# Variants of a minibinder against a cyanobacterial CopG family regulator

The starting design was a 63-residue, three-helix minibinder that lay against helices of its target, a CopG family transcriptional regulator from Cyanobacteriota. None of these binders was made or assayed, and all structures and outcomes are predictions.

Target sequence: MLSLPSFDNQRLIFHAARQTRRKAEMARLAVHEWLNQHDFELEEWKNKTALQMGIGISELEHKLLAAAQSQVVSSNKDDNPDSETKSCVSS

Starting design: SDSERQMRLAFMIIKNISLLIEALEEGDEELAERIMERLERIAEKSVPFMRSLVEYVVSTVRQ

Along the binder's first helix, Ser3 hydrogen-bonded to target Gln52, while Met7, Ala10, Phe11 and Ile14 covered a largely nonpolar target surface including Trp45, Met53 and Leu64. Farther on, binder Ile21 rested on target Ala27 and Arg28, and binder Glu25 formed a salt bridge with that arginine. From the third helix, Phe49, Ser52, Leu53 and Tyr56 gathered around target Trp34.

Each design below carried one binder mutation made on the template, meaning the best design up to that point.

## 1. F11Y

F11Y came out level with the starting design in the prediction. Tyrosine kept the phenylalanine's contacts with target Leu64 and Ala67 but lost the one with Lys63. The added hydroxyl found no steady partner, and the template was unchanged.

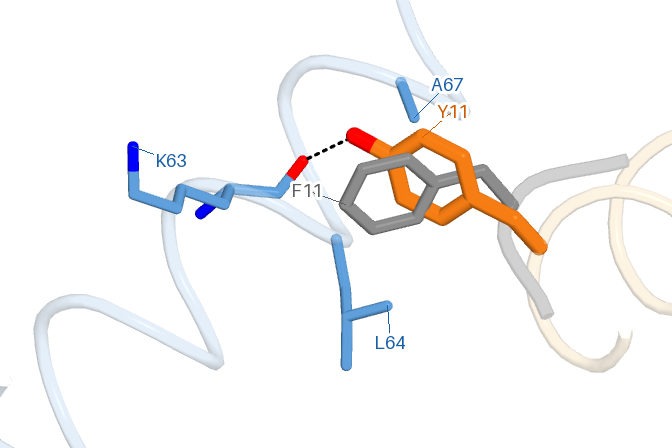
F11Y, with the old side chain in gray, the new one in orange, and target Lys63, Leu64 and Ala67 in blue. Here and below, any dashes link polar atoms that lie close in one sampled model; the description keeps to bonds found in a majority of the models.

## 2. E4L

E4L came out ahead in the prediction and became the template. Glu4, early in the first helix, had made no lasting contact, and leucine only grazed target Gln71. The binder shifted, however: Phe11 gained target Ala68 and Val72, and Phe49 gained target His38, while Ser3 left target Gln52 and Met7 left target Thr49 and Met53. The benefit may have come from this rearrangement or from removing a charge.

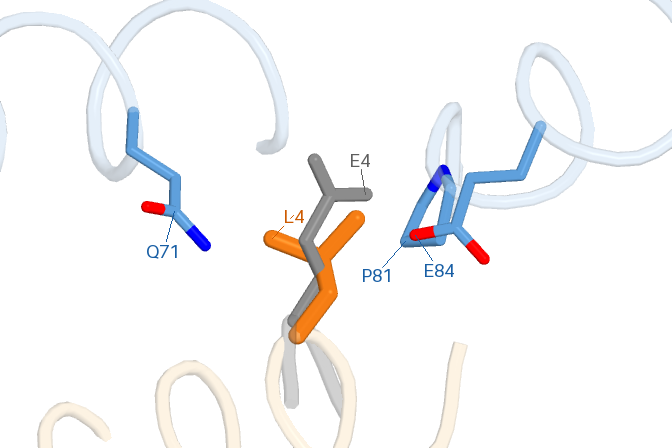
E4L near target Gln71, Pro81 and Glu84, with the old binder laid onto the new pose.

## 3. L53K

The prediction put L53K far behind the template. Leu53 had rested against target Trp34, and with lysine the binder could not be placed reliably. A charged amine probably suited this aromatic surface poorly, since burying a charge strips it of water.

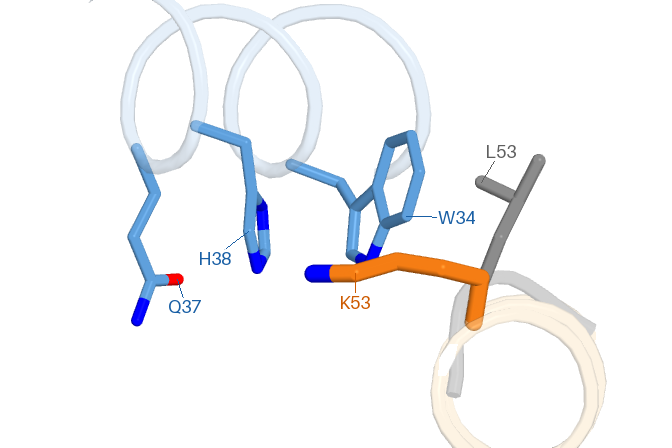
L53K laid onto the earlier pose, near target Trp34, Gln37 and His38.

## 4. V57I

V57I finished about even and was not kept. Val57, in the third helix, had only brushed target Ala27, Ala30 and Val31, whereas the longer isoleucine settled against Val31. Elsewhere, binder Glu25 added packing against target Arg28, and binder Phe11 lost target Val72. There seemed to be room for another carbon, but no net reward.

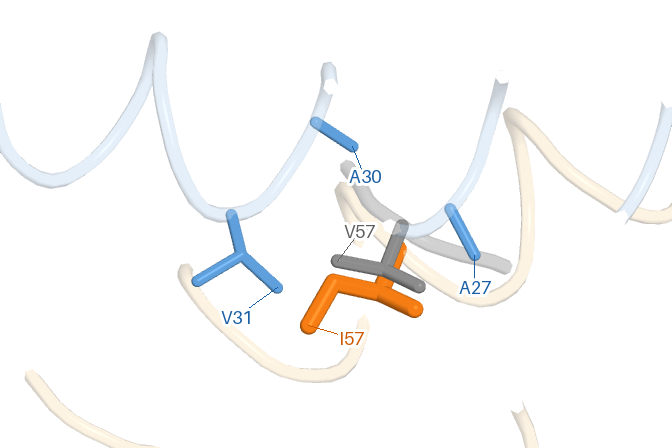
V57I beside target Ala27, Ala30 and Val31.

## 5. L4K

With L4K, the design fell behind in the prediction. Lysine lost the leucine's light touch on target Gln71, and the pose moved. Binder Phe11 gave up target Ala68 and Val72, although binder Met7, Ala10 and Ile14 gained packing. Leucine had now outranked residues of both charges, suggesting a preference for a nonpolar side chain here.

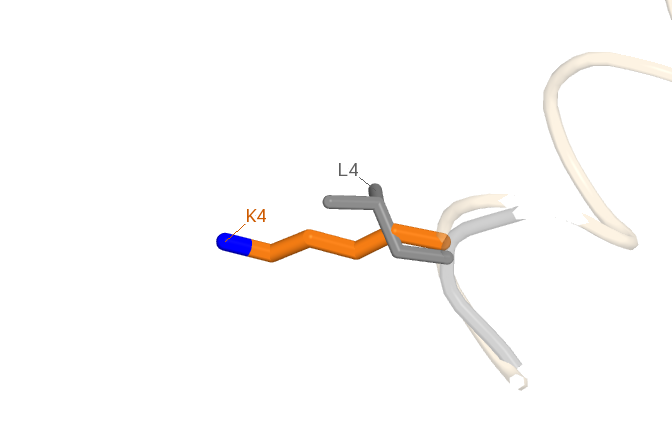
L4K, with the old binder laid onto the new pose and no target residue close enough to draw.

## 6. K15Q

K15Q made no real difference to the prediction, so Lys15 stayed. Neither lysine nor glutamine held a contact with the target from this first-helix position, which probably explains why the charge was dispensable.

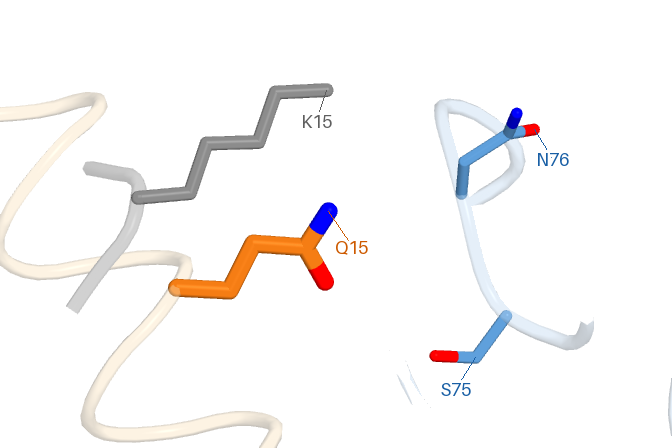
K15Q near target Ser75 and Asn76.

## 7. R8Y

R8Y came out behind the template. Arg8 had skimmed target Gln71 and Ser75, while tyrosine skimmed only Gln71. In the shifted pose, binder Ser3 hydrogen-bonded to target Gln52 and binder Met7 reached target Met53, but binder Phe49 lost target His38. This mixed exchange did not clearly explain the setback.

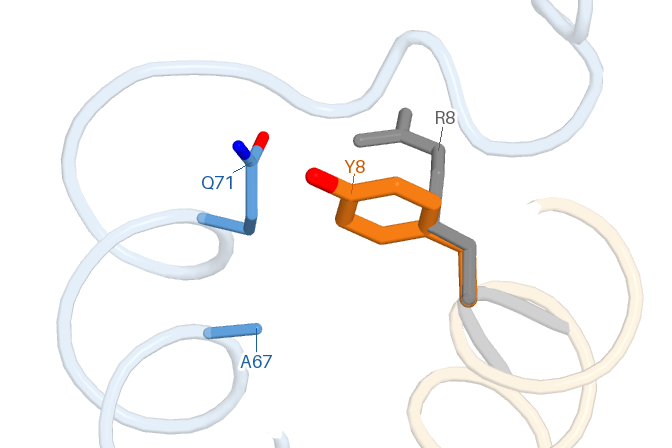
R8Y near target Ala67 and Gln71, with the old binder laid onto the new pose.

## 8. S3A

The prediction placed S3A behind. Ser3 had no steady partner in the template, whereas alanine lay against target Gln52. As the binder moved, its Met7 and Ala10 gained packing and its Phe11 lost target Val72. The contacts gave no clear cause, though serine may better suit the exposed start of a helix.

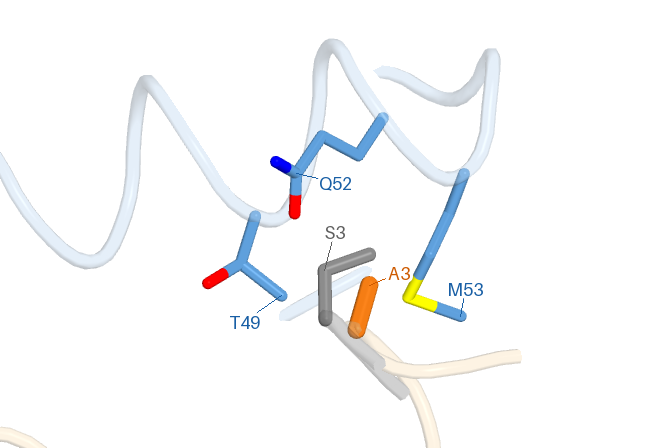
S3A near target Thr49, Gln52 and Met53, with the old binder laid onto the new pose.

## 9. V57S

V57S landed far behind in the prediction. Valine had sat lightly over target Ala27, Ala30 and Val31, yet serine left the complex without a dependable pose. Since isoleucine had been tolerated, the position appeared to need nonpolar bulk, perhaps to cover this patch or to support the binder's own fold.

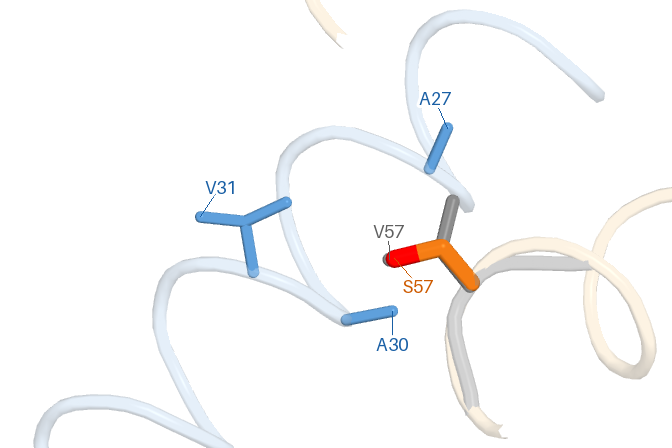
V57S laid onto the earlier pose, beside target Ala27, Ala30 and Val31.

## 10. F11A

F11A moved ahead in the prediction and joined E4L in the template. The phenyl ring had leaned on target Ala68 and Val72, while the small alanine met Ala67. The binder resettled, with Ser3 hydrogen-bonding to target Gln52, Met7 reaching target Met53 and Ala10 meeting target Trp45. Removing the ring may have let the first helix seat more comfortably. The regained contacts were unlikely to be the whole reason, as each had also appeared in a design that fell behind.

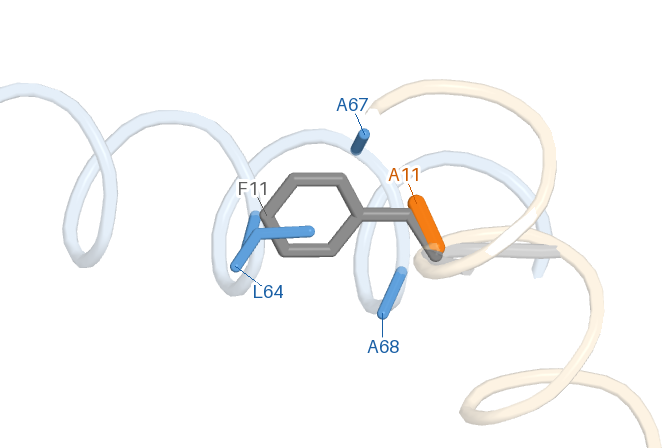
F11A near target Leu64, Ala67 and Ala68, with the old binder laid onto the new pose.

## 11. D2N

D2N tied with the new template and was set aside. Neither aspartate nor its neutral counterpart engaged the target from the binder's N-terminal end, so this charge seemed to matter little.

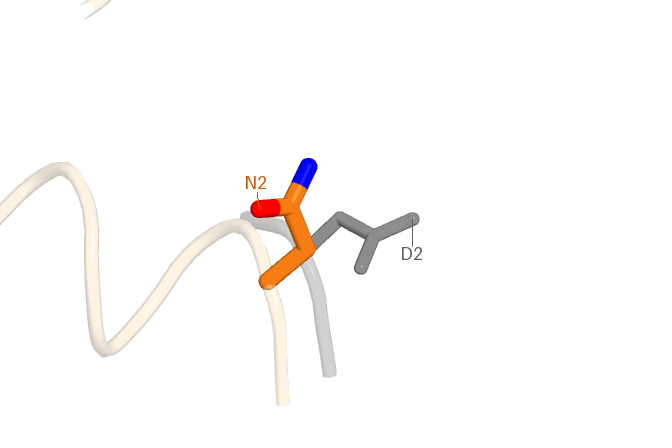
D2N, with no target residue close enough to draw.

## 12. E25D

E25D left the prediction essentially where it was. The shorter aspartate preserved the glutamate's salt bridge to target Arg28, probably because the long, flexible arginine could reach either acid. The template kept Glu25.

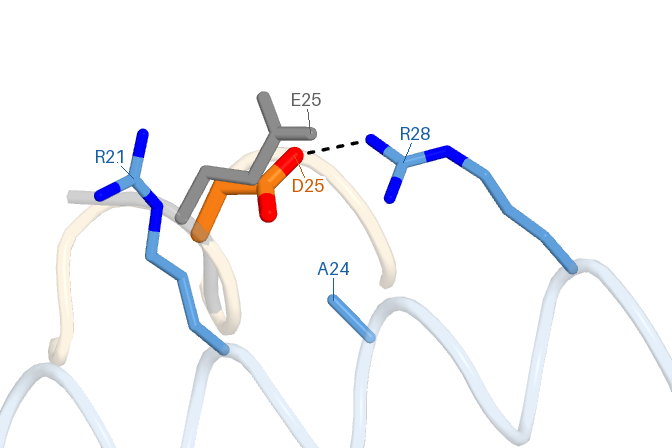
E25D beside target Arg21, Ala24 and Arg28.

## 13. L53F

L53F came out neither ahead nor behind, and Leu53 was retained. Phenylalanine maintained the leucine's contact with target Trp34 and extended to Val31. Set beside the lysine result, this suggested that nonpolar character mattered more here than exact shape.

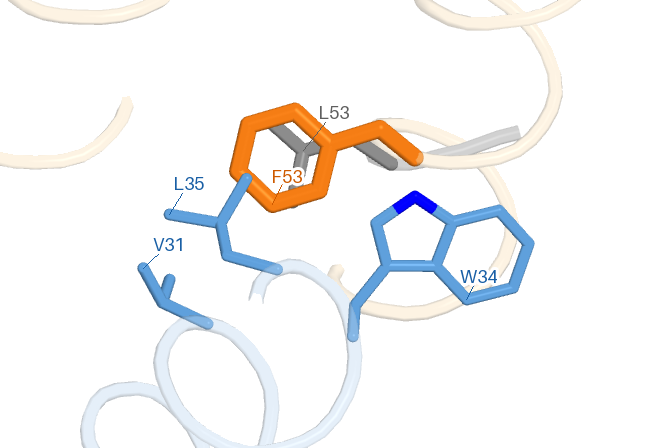
L53F beside target Val31, Trp34 and Leu35.

## 14. I21D

I21D dropped the design far behind in the prediction. Ile21 had packed against target Ala27 and Arg28, and no trustworthy pose emerged with aspartate. Although an acid can pair with arginine, losing the hydrophobic contact and burying a carboxylate probably cost much more than such a pairing could return.

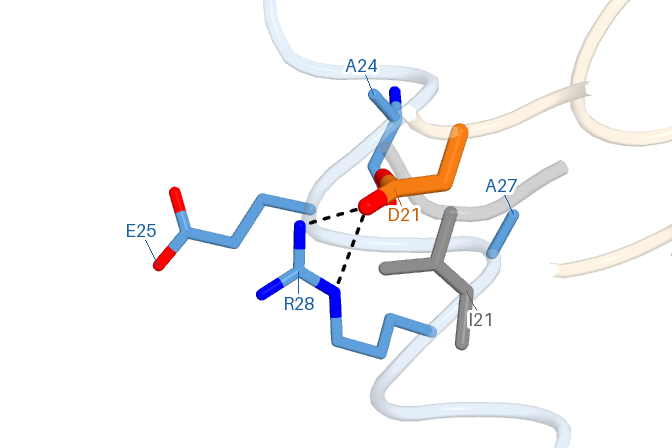
I21D near target Ala24, Glu25, Ala27 and Arg28.

## 15. F49A

F49A ran level with the template and was not carried forward. Phe49 had nestled among target Trp34, Leu42 and Trp45, whereas alanine scarcely reached Trp34. The binder shifted, its Ala11, Val61 and Gln63 picking up target Gln71, Ala27 and Met26, respectively, while its Ser3 and Met7 lost contacts. The new pose may have compensated for the missing ring.

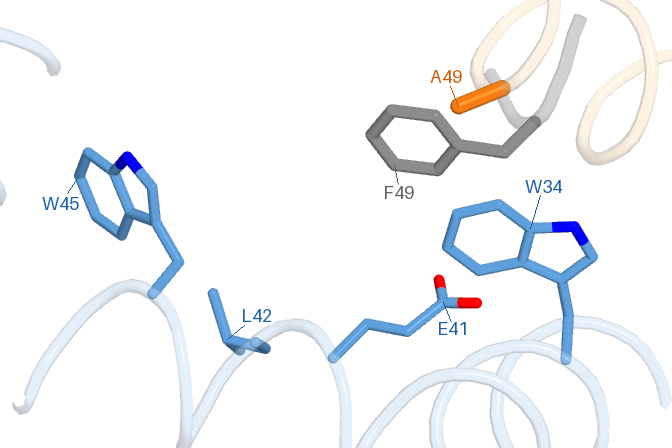
F49A near target Trp34, Glu41, Leu42 and Trp45.

## 16. L4F

The prediction rated L4F on a par with the template, which kept Leu4. In this pose leucine just reached target Met53, and phenylalanine pressed more fully against it. The result fitted a nonpolar preference at this position, with no evident benefit from extra size.

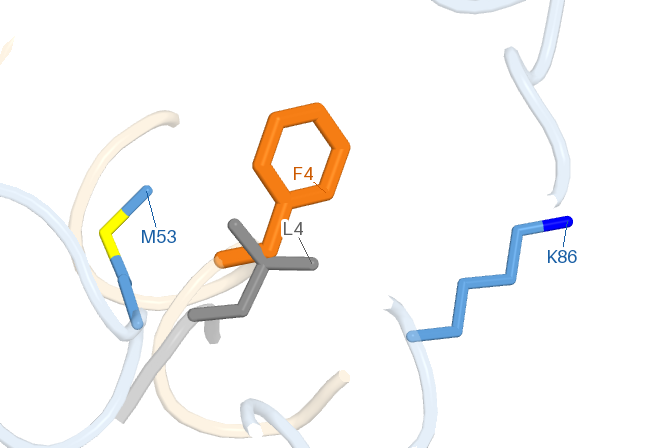
L4F near target Met53 and Lys86.

## 17. L19F

L19F brought no appreciable change in the prediction and was not adopted. Leu19 had lacked a steady contact, while phenylalanine reached target Val73. That residue lay beyond the main helical site, where added packing may have been worth little.

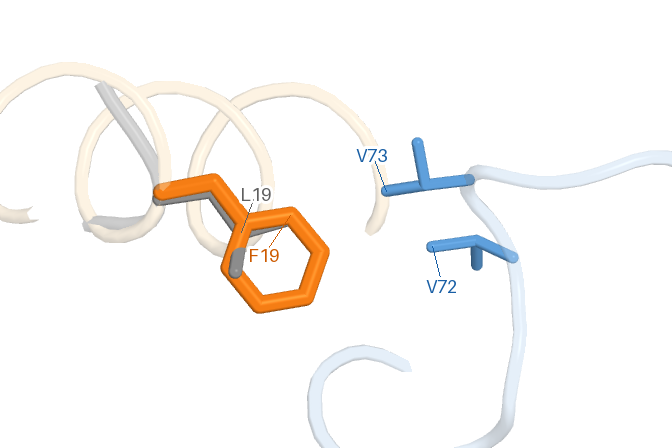
L19F near target Val72 and Val73.

## 18. F49L

F49L came out ahead in the prediction and was kept. Leucine retained the ring's contacts with target Trp34, Leu42 and Trp45 and added His38 and Glu41, while binder Met7 gained target Lys63. A branched aliphatic side chain seemed to fit this hollow better than either a flat ring or a lone methyl group.

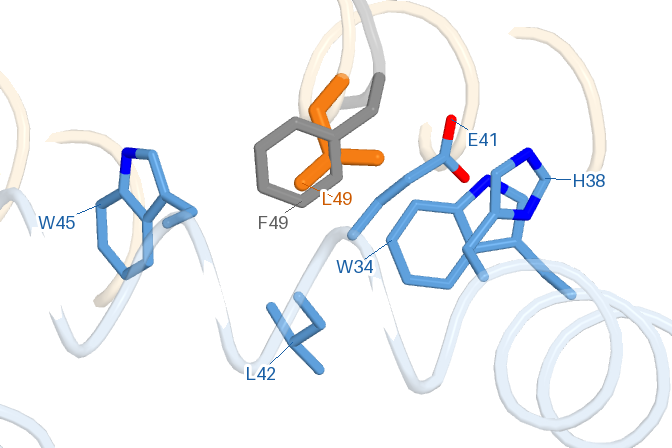
F49L among target Trp34, His38, Glu41, Leu42 and Trp45.

## The best design and what the target favored

The best design combined E4L, F11A and F49L. It had a confidently modelled interface and came out far ahead of the start in the prediction.

Final design: SDSLRQMRLAAMIIKNISLLIEALEEGDEELAERIMERLERIAEKSVPLMRSLVEYVVSTVRQ

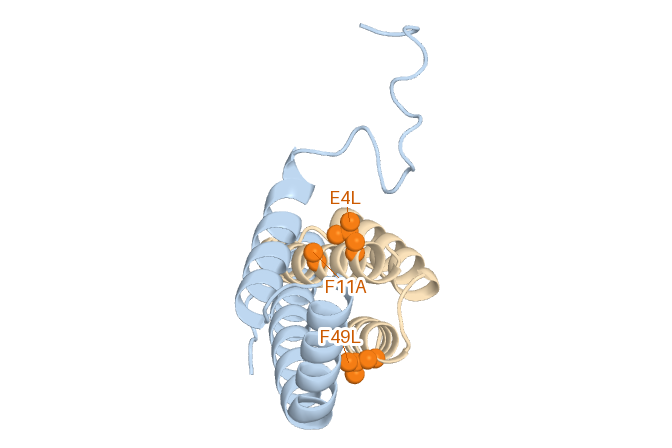
The final complex, with the target in pale blue, the binder in pale orange and the side chains changed by E4L, F11A and F49L as orange spheres.

The predictions favored a nonpolar third-helix face around target Trp34. On the binder, this meant leucine at position 49, leucine or phenylalanine at 53, and valine or isoleucine at 57. Binder Ser52 and Tyr56 added hydrogen bonds to target Trp34 and Glu33, respectively, though neither was varied.

On the binder's first helix, the favored arrangement had serine at 3, a nonpolar residue at 4 and a small alanine at 11, with Met7 spanning target Met53, Leu60, Lys63 and Leu64. It also placed hydrophobic Ile21 against target Ala27 and Arg28, and either acid at binder position 25 beside that arginine.

Above all, the predictions argued against charged or polar replacements at binder positions 21, 53 and 57, and less strongly against a charge at 4, tyrosine at 8 or alanine at 3. Enlarging a side chain to add contact brought no predicted gain, whereas smaller side chains of the right shape did.